# Reshaping a minibinder against demethylmenaquinone methyltransferase

A phenylalanine projects from a strand of demethylmenaquinone methyltransferase, a Pseudomonadota enzyme, between a neighboring helix and a proline-containing loop. This surface is the target for a 73-residue minibinder. Every structure and binding effect here comes from computation, and none from experiment.

Target sequence: MTMHEQPYRQNPLLRLSYSLIAPLYDAVIERPMRRARQRSLGALPIDECKRVLISGVGTGLDLPWLPAKHHYTALDFNPAMLARARPRSEKMVVQFVLGDSMALPFPDEHFDHVILHLIVAVVPEPQRCLGEAARVLKPGGTIILFDKFLQPQQRAPLRRLFNAITRRIATRMDVVFEEVLRSAPGLEVVSDTPMLGNGWFRAILLRKTAE

Starting binder sequence: MKKKIEEEILKYLAKLSKNSSISLDDLIEKIEKKFKDKIEIIKNDEKYSKIPLNFDGDVYVVYKNKPFVIKIK

The binder's first helix lies along the target's Pro79 to Arg86, with binder Leu10 against that phenylalanine, target Phe96. The binder's second strand forms backbone hydrogen bonds with target Phe96 and Leu98, and a binder loop reaches target Pro105, Phe106 and Arg135. Each mutant is built on the current lead and compared with it, beginning with this design.

## L10F, A14S and Y48L

In the binder's helix, Leu10 touches target Leu82, Ala83 and Phe96, and Ala14 touches target Pro79 and Ala80. Loop residue Tyr48 meets target Pro105 and Phe106 and hydrogen bonds to Arg135.

Predicted binding is essentially unchanged, so the lead stays. Phe10 and Ser14 keep their predecessors' partners, while Leu48 makes no lasting contact. The tyrosine may be dispensable, unless another change offsets its loss.

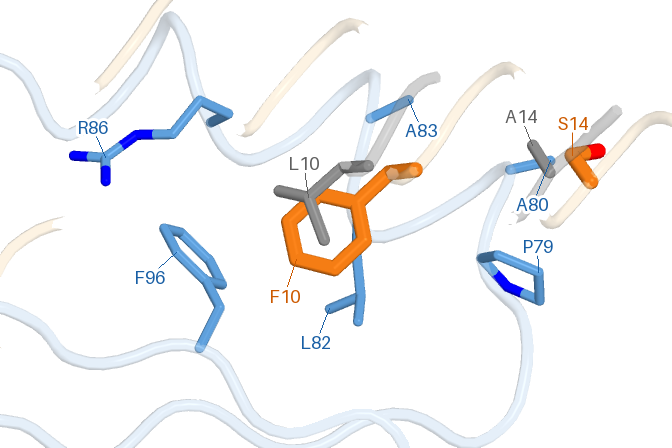
L10F and A14S near target Pro79, Leu82 and Phe96, with old side chains gray, new ones orange and target residues blue. These views use one predicted model apiece and draw its polar contacts as dashes; the text counts only contacts that most of the models share.

## F55S and V61Q

Binder Phe55, in the loop, grazes target Val94 and Gln95. Val61, on the second strand, rests against target Leu98.

This mutant is a far poorer predicted binder, with no reliable placement on the target. Both changes make a hydrophobic side chain polar, which could weaken the interface or the binder's own fold.

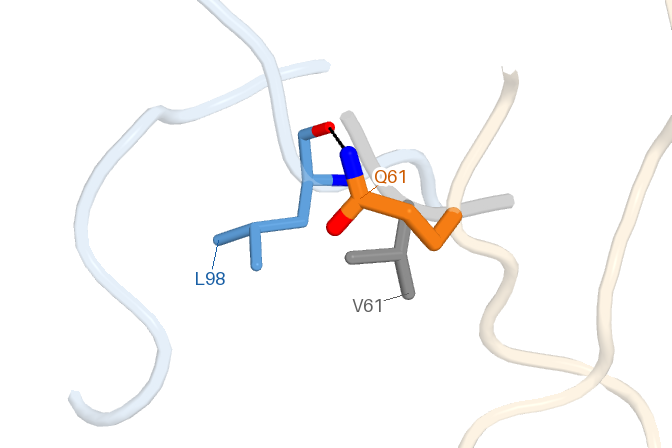
V61Q beside target Leu98.

## S20V and V61T

The binder's loop residue Ser20 has no persistent target partner, while Val61 contacts target Leu98.

The pair is predicted to destabilize the complex severely, leaving its geometry uncertain. Threonine is close to valine in shape but swaps a methyl for a hydroxyl, so position 61 may be sensitive to polarity. S20V could also contribute.

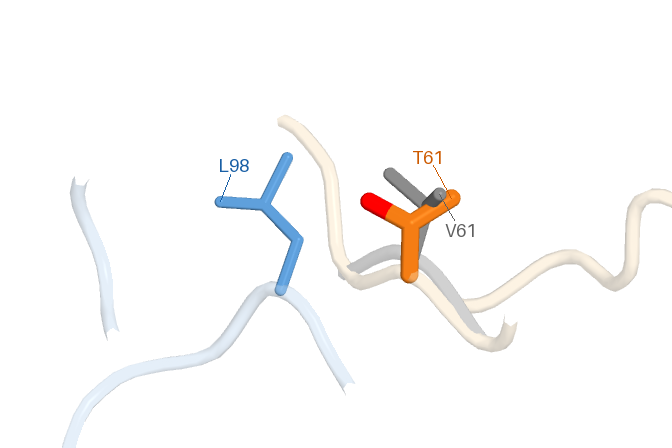
V61T next to target Leu98.

## K3R and E7I

Binder Lys3 lies against the similarly charged target Arg86 and hydrogen bonds to the backbone of Glu90. One helical turn along, Glu7 also touches target Arg86.

The model finds binding about as likely as before, and neither change is kept. Arg3 contacts target Arg86 and Glu90, retaining the like-charge pairing but losing the hydrogen bond. Ile7 covers target Arg86 and Pro87, suggesting that position 7 needs no negative charge.

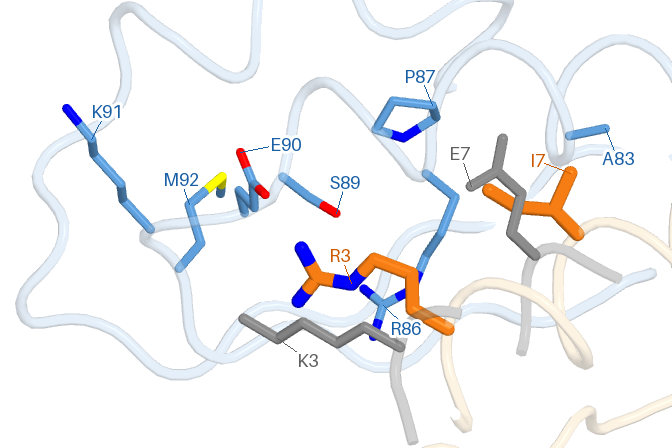
K3R and E7I near target Arg86, Pro87 and Glu90.

## A14K and Y60F

Binder Ala14 sits against target Pro79 and Ala80. On the strand, Tyr60 touches target Val97 and Pro105, and its backbone pairs with Phe96 and Leu98.

A large predicted loss follows, and no dependable pose emerges. Lysine may be too long for a spot that accommodates alanine and serine, though removing the hydroxyl at position 60 could matter too.

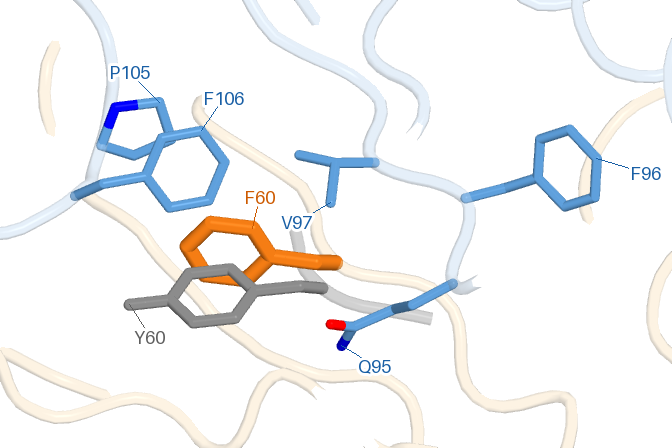
Y60F near target Val97 and Pro105.

## K3R and V62I

Lys3 of the binder contacts target Arg86 and Glu90. Its Val62 shares backbone hydrogen bonding with target Leu98 and leans on Pro105.

By the model, this mutant is much less likely to bind, and it cannot be placed with confidence. Because K3R was tolerated alongside E7I, suspicion falls on V62I, whose extra carbon may crowd the paired strands.

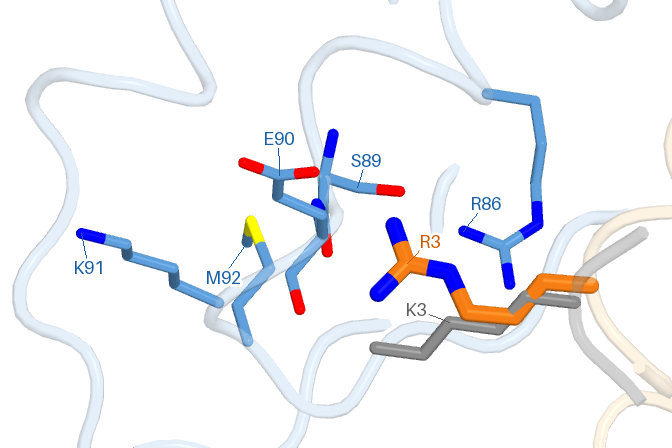
K3R near target Arg86 and Glu90.

## S17M and Y60K

Ser17, in the binder's helix, touches target Pro79. Binder Tyr60 lies over target Val97 and Pro105 while pairing with the target strand.

These changes are predicted to boost binding, and both enter the current lead. Met17 reaches target Leu98 as well as Pro79, plausibly extending the hydrophobic contact. Lys60 preserves the strand pairing, lays its carbon chain against target Val97 and hydrogen bonds to the backbone of Pro105. Either change could account for the gain.

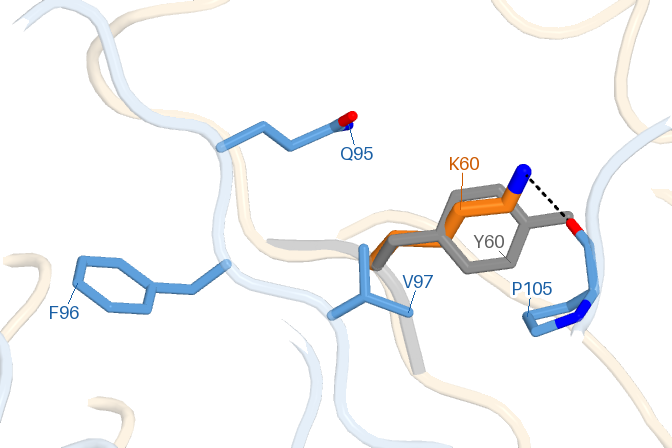
Y60K beside target Val97 and Pro105.

## E7K and L13Y

Two binder helix residues change: Glu7, which touches target Arg86, and Leu13, which touches target Pro79.

Predicted binding diminishes sharply, with no trustworthy arrangement of the complex. Lys7 would put positive charge beside the target's arginine, and Tyr13 may be too bulky near its proline. The two effects cannot be separated.

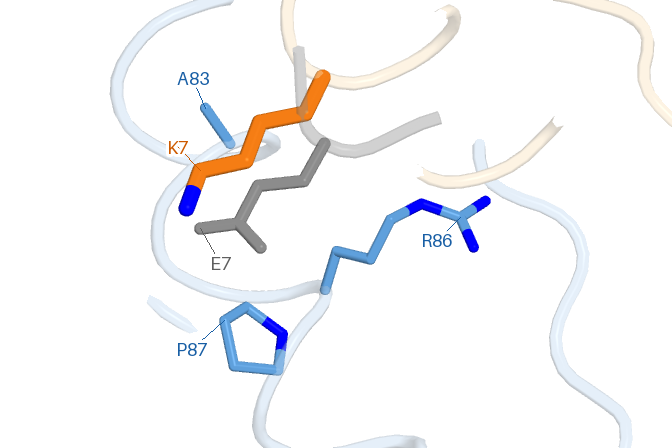
E7K near target Ala83, Arg86 and Pro87.

## E7R, F55Y and D56L

Binder Glu7 contacts target Arg86. In the current lead's loop, Phe55 rests on target His71 and Val93, and Asp56 brushes Val94.

The result is a poorer predicted binder, and it is set aside. Arg7 touches target Ala83, Arg86 and Pro87 and hydrogen bonds to the Ala83 backbone. Tyr55, however, gives up the phenylalanine's contacts and only skims target Gln95, while Leu56 makes glancing contacts. Looser loop packing, or having two arginines adjacent, may outweigh the new bond.

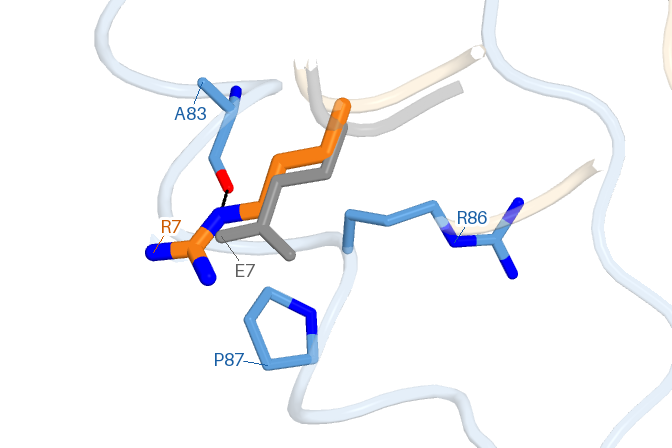
E7R against target Ala83, Arg86 and Pro87.

## Y48V and V61H

In the current lead, Tyr48 touches target Pro105 and Val61 touches target Leu98.

The complex is predicted to be strongly destabilized, and its pose is unresolved. Position 48 has already accepted leucine, making the larger, more polar His61 the likelier cause.

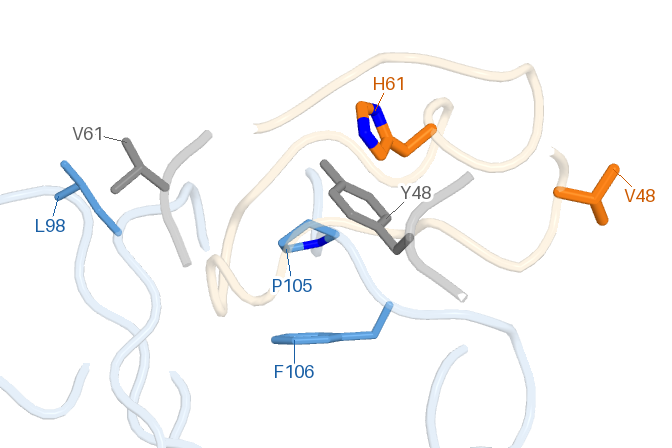
Y48V and V61H laid onto the earlier design's pose, near target Leu98, Pro105 and Phe106.

## L10F, K47L and Y48K

Binder Leu10 occupies the patch formed by target Leu82, Ala83 and Phe96. In the binder's loop, Lys47 has no regular partner and Tyr48 contacts target Pro105.

This is a predicted gain, and all three changes carry forward. Phe10 covers the same patch, while neither Leu47 nor Lys48 holds a target contact. Elsewhere, binder Ile51 gains a backbone hydrogen bond to target Pro105 as Lys60 loses its own, and binder Leu53 reaches target Thr73. Since L10F appeared earlier in a neutral mutant, a resettled loop may explain the gain, but no change is isolated.

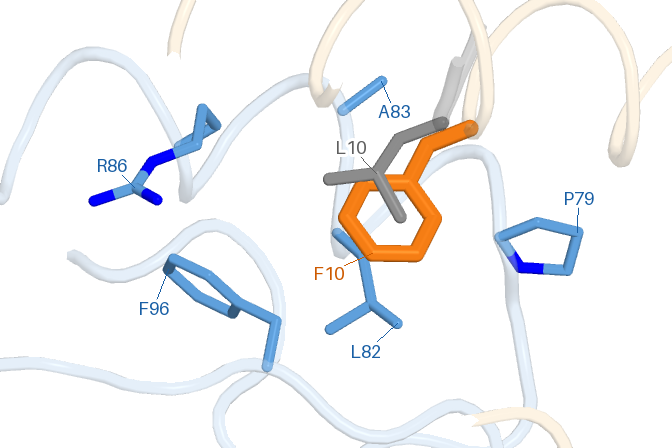
L10F against target Leu82, Ala83 and Phe96.

## K60R and V61E

Binder Lys60 now touches target Gln95 and Val97, with its backbone bonded to Leu98. Neighboring Val61 also meets target Leu98.

A steep predicted loss leaves the binder without a credible pose. Glu61 would place a charge against a hydrophobic side chain, consistent with the other polar replacements there. Arginine's broader tip at position 60 may also fit badly.

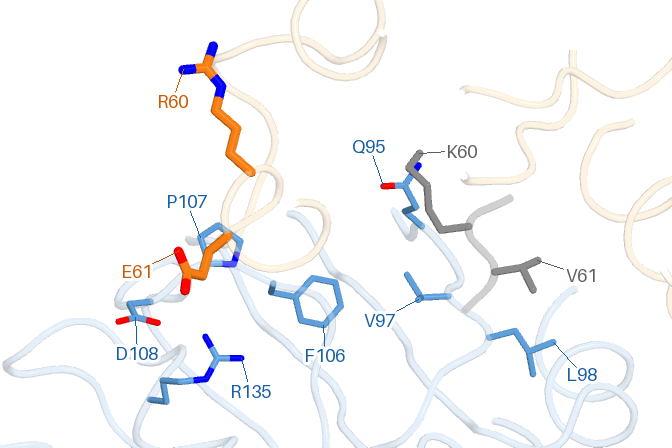
K60R and V61E laid onto the earlier design's pose, near target Gln95, Val97 and Leu98.

## F10T and K50Y

The binder's Phe10 contacts target Leu82, Ala83 and Phe96. Its loop residue Lys50 sits near the like charge of target Arg135.

Binding becomes far less likely, by the model, and no clear pose is found. Threonine is probably too small and polar for a patch that takes leucine or phenylalanine, although the effect of Tyr50 is unknown.

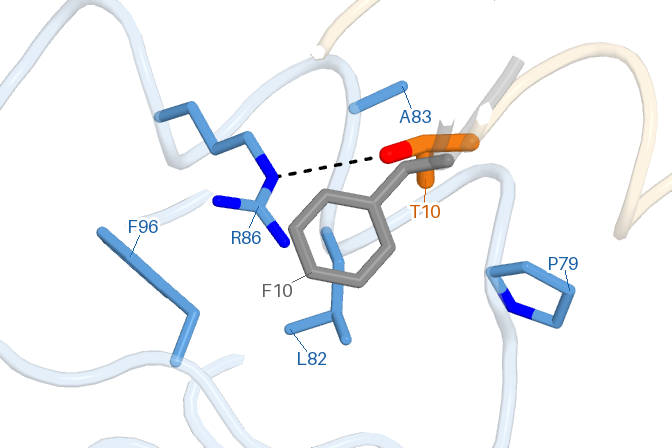
F10T near target Leu82, Ala83 and Phe96.

## E7D and V61Q

Binder Glu7 touches target Ala83 and Arg86 in the current lead, and Val61 remains against target Leu98.

The changes are predicted to diminish binding greatly, with the binder's position left in doubt. V61Q has now accompanied a large loss with two different partners, which implicates it. Aspartate, which favors helices less than glutamate does, could add to the cost.

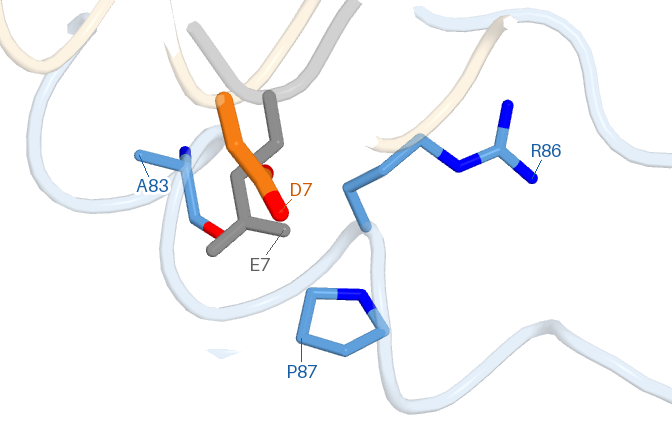
E7D laid onto the earlier design's pose, near target Ala83, Arg86 and Pro87.

## E7I and K50E

Binder Glu7 lies against target Ala83 and Arg86, and binder Lys50 is close to the positively charged target Arg135.

This mutant is a better predicted binder and becomes the current lead. Ile7 contacts target Arg86 and Pro87. Glu50 forms a salt bridge with target Arg51 and touches Pro107 and His110. The binder's loop also shifts: Leu47 meets target Pro105 and Lys48 meets Arg135, while the new Ile51 and Leu53 contacts seen earlier disappear. E7I was neutral when paired with K3R, so the charge reversal is the more plausible source of the gain, though it is not tested alone.

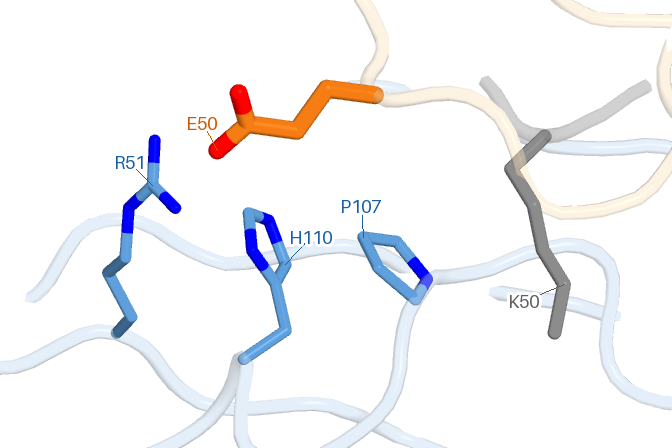
K50E near target Arg51, Pro107 and His110, with the old binder laid onto the new pose.

## What the target asks of a binder

The best design carries E7I, L10F, S17M, K47L, Y48K, K50E and Y60K. It is a far better predicted binder than the start, and its interface is modelled with confidence.

Final binder sequence: MKKKIEIEIFKYLAKLMKNSSISLDDLIEKIEKKFKDKIEIIKNDELKSEIPLNFDGDVKVVYKNKPFVIKIK

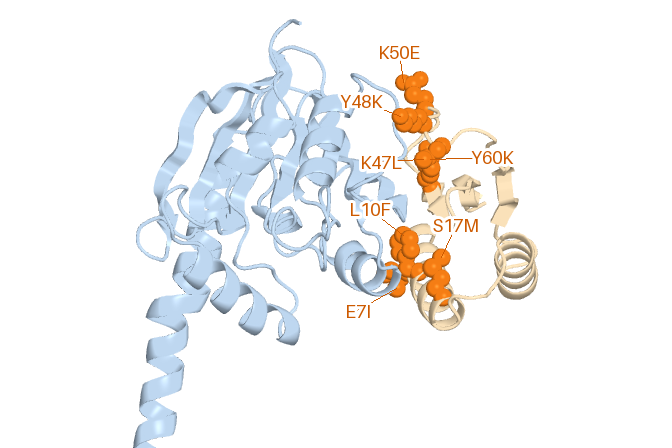
The final complex, with the target pale blue, the binder pale orange and side chains that differ from the start as orange spheres.

Along the binder's helix, the predictions favor a large hydrophobic residue at position 10 against target Leu82, Ala83 and Phe96. They favor leucine at 13 and a small residue at 14 beside target Pro79, with methionine at 17 reaching Leu98. Binder Glu6 forms a salt bridge with target Arg86, and isoleucine fits at 7, where lysine, arginine and aspartate appear only in poorer mutants.

On the binder's strand, the predictions favor backbone pairing with target Leu98, lysine at 60 and valines at 61 and 62. In the loop, they favor an acidic residue at 50 facing target Arg51 and phenylalanine at 55 near target Val93, while position 48 is more forgiving.

The clearest thing to avoid is a polar or charged residue at binder position 61, which accompanies a large predicted loss every time. Added bulk at 13, 14 or 62 and a small polar residue at 10 also look unfavorable, though each is seen only alongside another change.